The target is an antibiotic biosynthesis monooxygenase from Oceanospirillales.

Target sequence: MIKVIIERVVDNDLVGHYETFVKQTFQAVVQAPGFVGCEALKNLQQPNHRFIITQWDNVQSWQNWQHSETRQSLVANIQPMLLHEEKVVILSD

Starting minibinder: DYLQEGIDEVEDFLENGDPSEEDRKQATLDAKYLRRVLEMGKVSPEQARELYLMFKDEVDEALANQ

The two are predicted to dock like this:
Amino acid sequence: MIKVIIERVVDNDLVGHYETFVKQTFQAVVQAPGFVGCEALKNLQQPNHRFIITQWDNVQSWQNWQHSETRQSLVANIQPMLLHEEKVVILSD
Amino acid sequence: DYLQEGIDEVEDFLENGDPSEEDRKQATLDAKYLRRVLEMGKVSPEQARELYLMFKDEVDEALANQ
Repeated sequence: MIKVIIERVVDNDLVGHYETFVKQTFQAVVQAPGFVGCEALKNLQQPNHRFIITQWDNVQSWQNWQHSETRQSLVANIQPMLLHEEKVVILSD
Repeated sequence: DYLQEGIDEVEDFLENGDPSEEDRKQATLDAKYLRRVLEMGKVSPEQARELYLMFKDEVDEALANQ
């Protein structure tokens, strides 16, 4: 079991669009082998700082999703809304 | 180019569609997003078509609610 945390800094003007495309990403990821669960969170003091926490059976399941054409397409819609490249941290107990 | 067609639909709505204050604000942000997508050049033709249809549907819905 692993967790992958994705931190994003979203343009304040485009937070509504960001949330729409994150929802689409969540609808697609539930089909990915080894996916366990996800949630979207925000920094209460800086609400344009957004976090996605995903849980996977193992690192290979995350990597297969990360490099999938499906995820790459969805991320391409999100990248224009970000002020800089997202940060990804892979964690295990 | 579907991205340019999407931008044209949204900006024509802003100029000629007589939008409410809420629809004007939303359409202004939609145009900002689409122009950034065009500038980055990272979406495929299929993704561009999907974006075009999404924002065209929003414009059509806004016009229908008038």

Every structure and binding effect described here is computed, and none has been measured.

## Variant 1: Q47L

Is it true that Q47L would leave binding unaffected?

Prediction: No, binding would drop. The starting design remains the parent, the best design so far.

In the binder's helix 3, Gln47 rests against target Ser73 and hydrogen-bonds to its backbone. Leucine's side chain cannot make that bond, which may explain the loss, though the variant has no reliable bound structure.

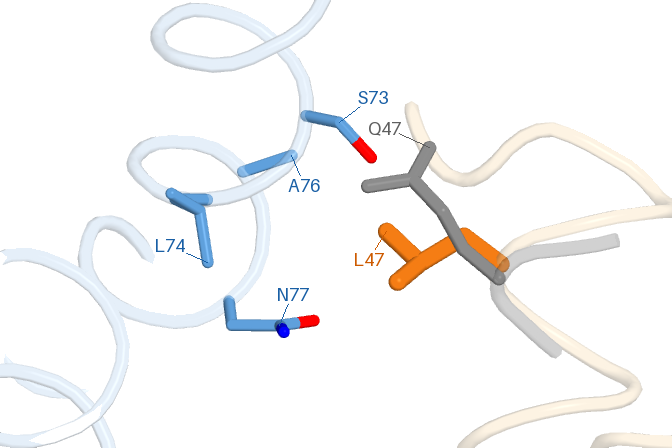
Q47L, with the old side chain gray, the new one orange, and target Ser73, Leu74, Ala76 and Asn77 blue. The close-ups each come from a single predicted structure, whose polar contacts are dashed; a bond that most other predictions lack is treated as absent in the text.

## Variant 2: R36L+R49E

Does R36L+R49E bind more tightly or more loosely than the parent?

Prediction: Far more loosely.

Binder Arg36, in helix 2, forms a salt bridge with target Asp11, touches Leu14 and Pro80, and hydrogen-bonds to that proline's backbone. Binder Arg49, in helix 3, has no lasting target contact. The swaps make the binder more negative and leave its placement uncertain, but neither can be blamed alone.

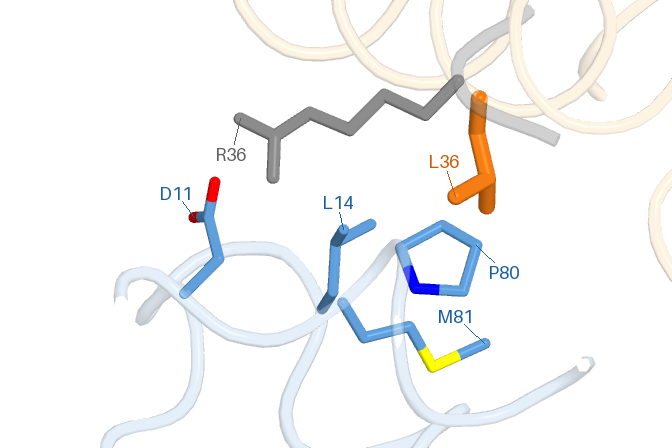
R36L beside target Asp11, Leu14, Pro80 and Met81.

## Variant 3: F55G

Is F55G going to bind the target worse?

Prediction: Yes, much worse.

Phe55, in the binder's helix 3, lies against target His17. Glycine removes the ring and tends to destabilize helices. Either effect could explain why no dependable complex emerges.

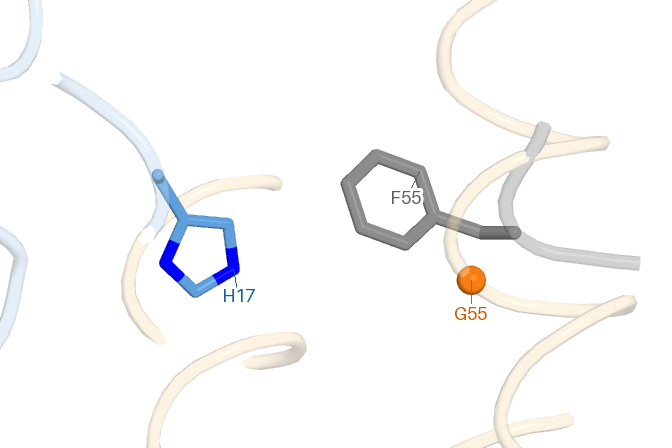
F55G beside target His17.

## Variant 4: Y33N

Which direction does binding move with Y33N?

Prediction: Sharply downward.

From the binder's helix 2, Tyr33 nestles against target His17, Phe21 and Met81 and hydrogen-bonds to the backbone of target Asn77. Asparagine is probably too short and polar to span this patch, and the variant cannot be placed with confidence.

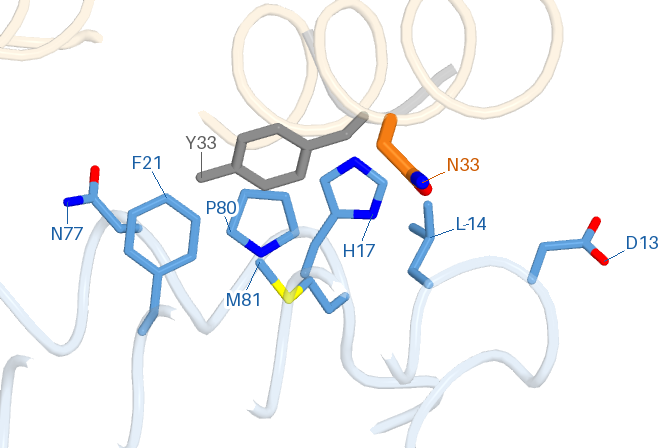
Y33N overlaid on the parent's pose, near target His17, Phe21, Asn77 and Met81.

## Variant 5: V37E

Would V37E leave binding unchanged?

Prediction: No, binding would fall.

Val37, in the binder's helix 2, touches target Pro80, and so does glutamate. The contacts therefore do not explain the drop, though holding a charge against proline's nonpolar ring may be costly.

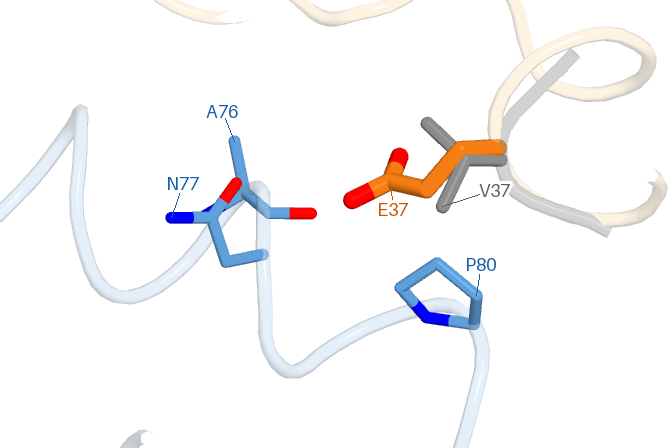
V37E beside target Ala76, Asn77 and Pro80.

## Variant 6: R36F

Would you expect R36F to bind more tightly or more loosely than the parent?

Prediction: Much more loosely.

Phenylalanine at binder position 36 cannot reproduce arginine's bonds to target Asp11 and the Pro80 backbone. Its broad, rigid ring may also fit poorly here, but without a trustworthy bound structure the cause stays open.

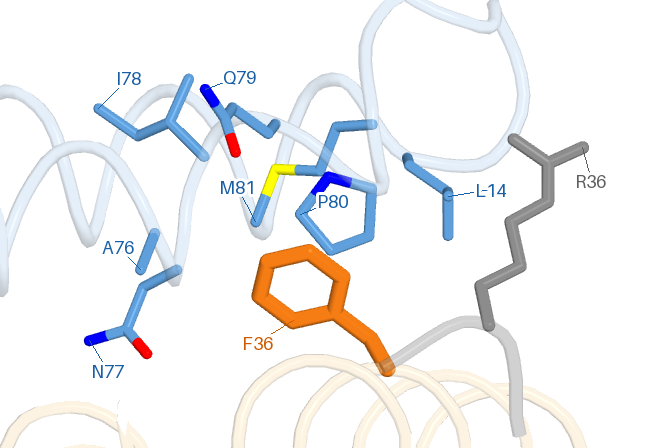
R36F overlaid on the parent's pose, near target Leu14, Gln79, Pro80 and Met81.

## Variant 7: L29K+P45R

Is L29K+P45R going to weaken binding?

Prediction: Yes, it binds worse.

Binder Leu29, in helix 2, leans on target Asp13. Lysine keeps that contact but gains no salt bridge, despite the opposite charges. Binder position 45, in helix 3, makes no consistent target contact before or after. The contacts reveal neither the cause nor the swap responsible.

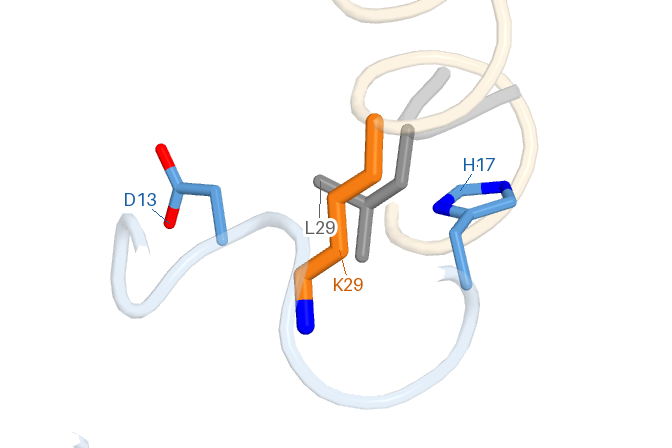
L29K beside target Asp13 and His17.

## Variant 8: M40S

Which way does binding move with M40S?

Prediction: Upward, and this variant becomes the parent.

Met40, in the binder's helix 2, touches target Gln79 and Pro80, while serine touches only Pro80. The lost contact does not explain the gain. Perhaps a small side chain is easier to accommodate here than a long, flexible one.

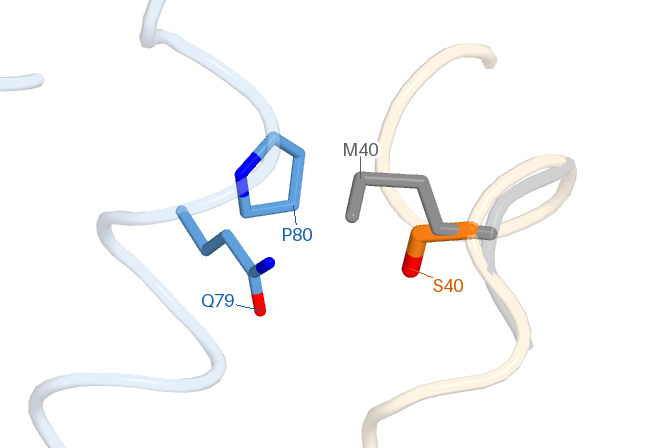
M40S beside target Gln79 and Pro80.

## Variant 9: R36I+V37Y

Is it true that R36I+V37Y would make no difference to binding?

Prediction: No, binding would drop steeply.

Both binder residues sit against target Pro80, and Arg36 still bonds to target Asp11 and the Pro80 backbone. Isoleucine branches close to the helix backbone, and tyrosine is much bulkier than valine. Either might spoil the fit, but the variant's position on the target is unresolved.

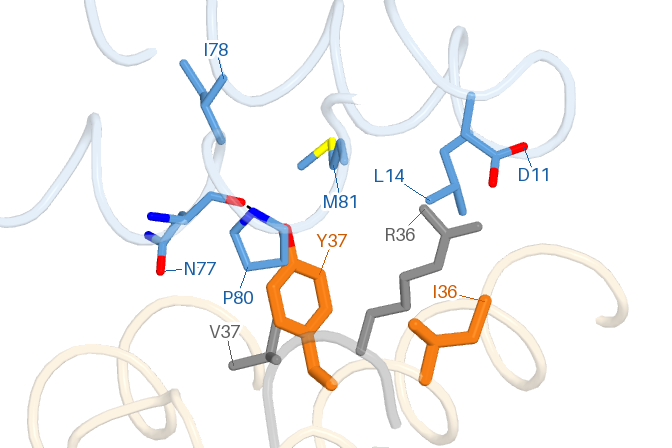
R36I+V37Y beside target Asp11, Leu14, Asn77 and Pro80.

## Variant 10: R36L

Does R36L alone tighten or loosen the parent's hold on the target?

Prediction: It tightens it, and R36L joins M40S in the parent.

Binder Leu36 gives up arginine's salt bridge and hydrogen bond and only grazes target Leu14 and Pro80, so the contacts do not account for the gain. Leucine suits helices and may fit where phenylalanine does not. Variant 2 differs in having Glu49 and Met40, so its loss seems to depend on one or both of those binder residues.

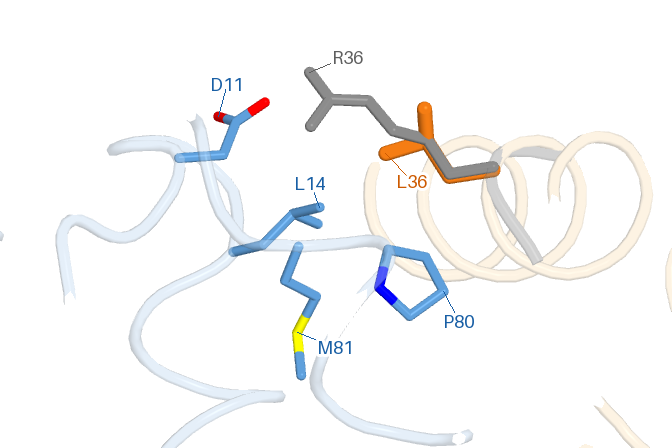
R36L near target Asp11, Leu14, Pro80 and Met81.

## Variant 11: L51S+M54T

Will L51S+M54T bind the target worse?

Prediction: Yes, far worse.

Leu51 and Met54, in the binder's helix 3, both press on target Phe21. Smaller, polar side chains probably cover that hydrophobic ring poorly. No convincing bound arrangement appears, and each swap's share of the loss is unknown.

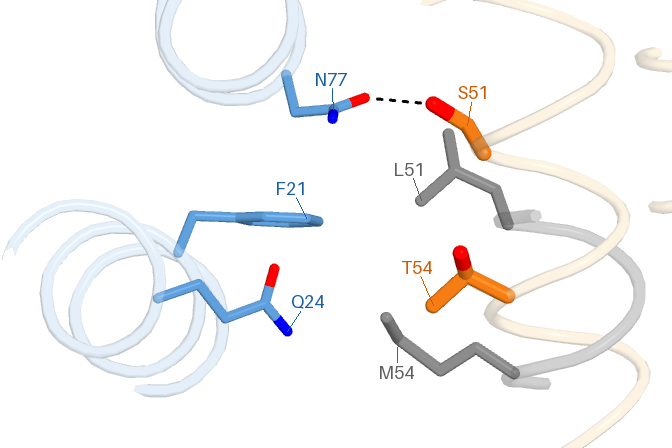
L51S+M54T beside target Phe21, Gln24 and Asn77.

## Variant 12: L29Q

In which direction does L29Q shift binding?

Prediction: Downward.

Binder position 29 trades packing against target Asp13 for a hydrogen bond to its backbone. Elsewhere, binder Ser40 loses target Pro80, and binder Lys42 loses its packing and hydrogen bond with target Gln79. The new bond may come at the price of shifting the binder.

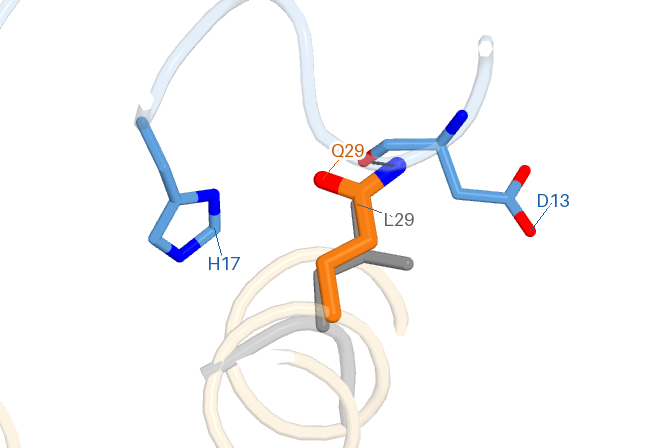
L29Q beside target Asp13 and His17.

## Variant 13: K42L+E61A

Would binding stay the same with K42L+E61A?

Prediction: No, it would rise. Both swaps are carried into the parent.

In the binder's loop, Leu42 gives up lysine's hydrogen bond to target Gln79 but packs against target Ala76 and Pro80 as well as Gln79. Binder position 61, in helix 3, has no steady partner on the target either way. Broader nonpolar packing is a plausible cause, though neither swap is tested alone.

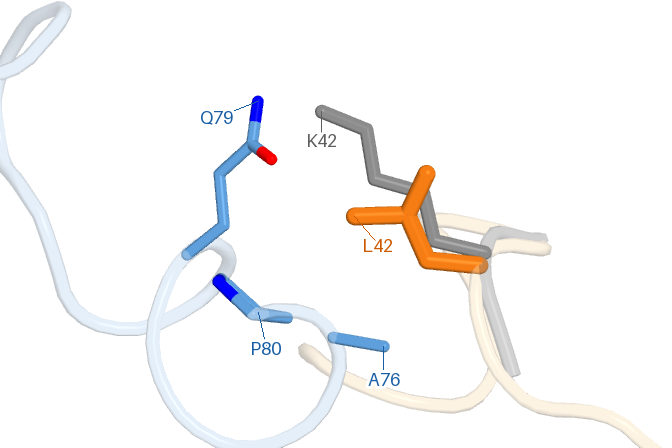
K42L beside target Ala76, Gln79 and Pro80.

## Variant 14: Q47F

Does Q47F bind more tightly or more loosely than the parent?

Prediction: Far more loosely.

Binder Gln47 now hydrogen-bonds to both the backbone and side chain of target Ser73. Phenylalanine touches target Ser73 and Asn77 but makes neither bond, and binder Leu42 loses target Pro80. Together with Q47L, this suggests that hydrophobic packing cannot replace glutamine's polar contacts.

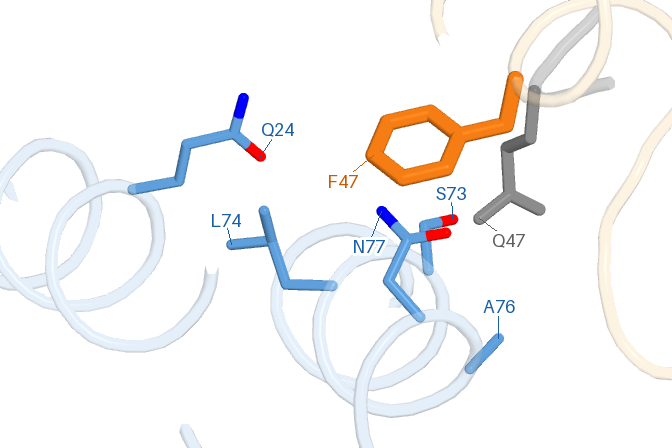
Q47F beside target Gln24, Ser73, Ala76 and Asn77.

## Variant 15: L36G

Is L36G going to bind the target worse?

Prediction: Yes, much worse.

Binder Leu36 only brushes target Leu14 and Pro80. Glycine keeps just the faint Pro80 contact, while binder Leu42 loses its hold on that proline. Leu36 may matter mainly by steadying helix 2 and the loop after it.

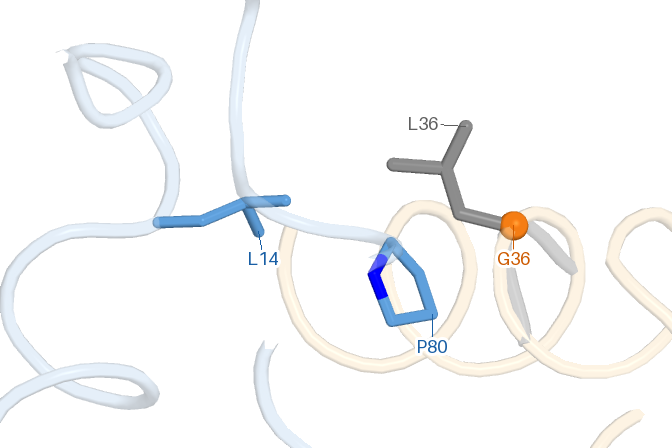
L36G beside target Leu14 and Pro80.

## Variant 16: K32Y+Y33N

Where does binding go with K32Y+Y33N?

Prediction: Steeply downward.

Lys32, in the binder's helix 2, forms salt bridges with target Asp11 and Asp13 and lies against target Asp13 and Leu14. K32Y removes that charge, Y33N removes the neighboring ring, and the binding arrangement becomes uncertain. Since Y33N alone brings a large predicted loss in variant 4, the effect of K32Y is unclear.

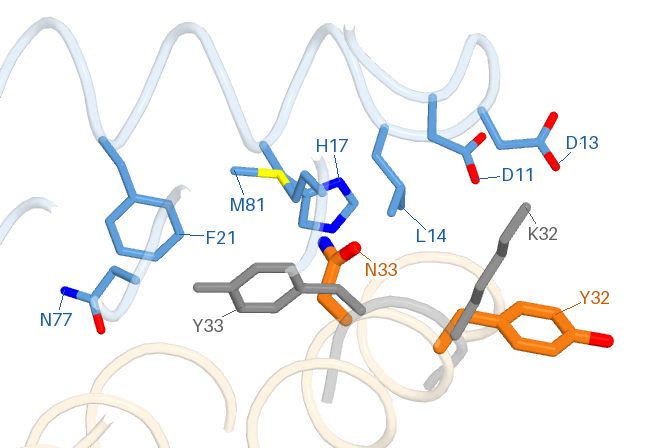
K32Y+Y33N overlaid on the parent's pose, near target Asp11, Asp13, His17 and Phe21.

## Variant 17: L42F

Is it true that L42F would leave binding unaffected?

Prediction: No, binding would drop.

In the binder's loop, phenylalanine keeps leucine's contacts with target Ala76 and Gln79 but misses Pro80. Both side chains are hydrophobic, so shape probably makes the difference.

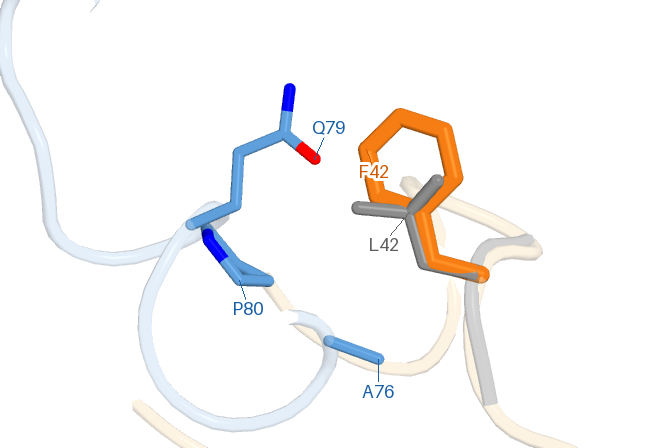
L42F beside target Ala76, Gln79 and Pro80.

## Variant 18: K32E

Would you expect tighter or looser binding from K32E?

Prediction: Far looser than the parent's.

The swap reverses the binder's charge beside target Asp11 and Asp13. Repulsion likely replaces lysine's salt bridges, although there is no reliable complex to inspect.

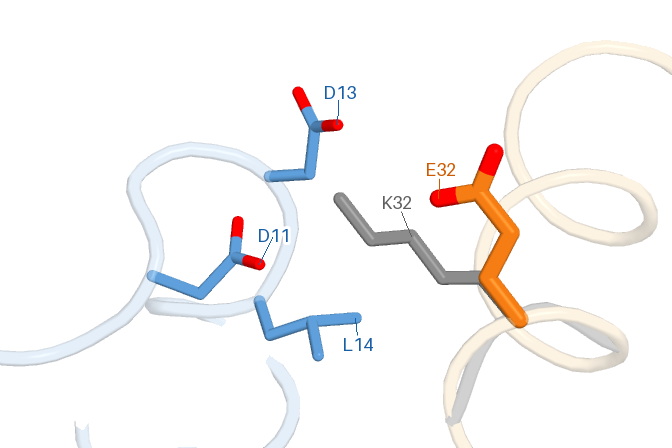
K32E overlaid on the parent's pose, near target Asp11, Asp13 and Leu14.

## Variant 19: F55I

Will F55I bind the target worse?

Prediction: Yes, worse.

Isoleucine keeps binder position 55 hydrophobic but does not sustain phenylalanine's contact with target His17. Alongside F55G, this suggests that the aromatic ring's reach and flat face matter.

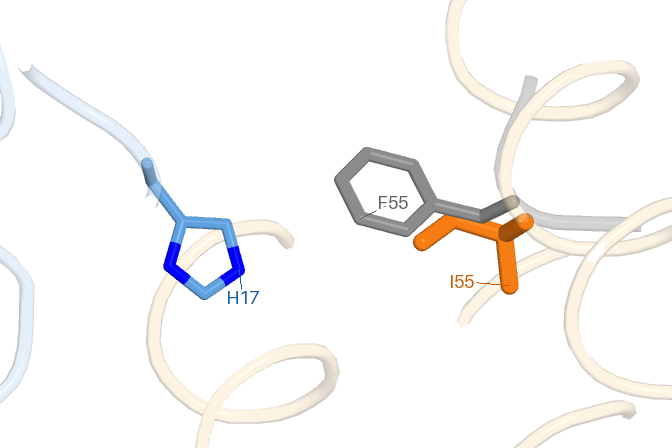
F55I beside target His17.

## What this target wants

The best design is variant 13, which carries R36L+M40S+K42L+E61A. It is predicted to bind far better than the starting design, and its interface is modelled with confidence.

Final sequence: DYLQEGIDEVEDFLENGDPSEEDRKQATLDAKYLRLVLESGLVSPEQARELYLMFKDEVDAALANQ

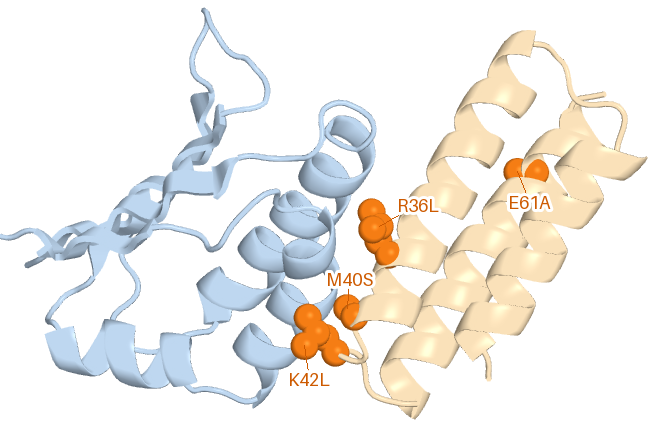
The final complex, with the target pale blue, the binder pale orange and the side chains changed from the start as orange spheres.

The predictions favor a binder that covers target His17, Phe21 and Met81 with aromatic and hydrophobic side chains, here Tyr33, Leu51, Met54 and Phe55. Around these, they favor a positive Lys32 facing target Asp11 and Asp13, Leu29 against target Asp13, and a hydrogen-bonding Gln47 at target Ser73. Binder Asp30 also hydrogen-bonds to target His17, but no swap tests its value.

Near target Pro80, the predictions prefer modest side chains on the binder: Leu36, Val37, a small Ser40 and Leu42, whose gain comes paired with E61A. Binder Val43, also untested, rests on target Ala76.

The binder swaps they disfavor are a negative charge at 32 or 37, glycine at 36 or 55, phenylalanine at 36 or 42, a hydrophobic residue at 47, glutamine at 29, loss of the ring at 33 or 55, and small polar residues at 51 and 54 together.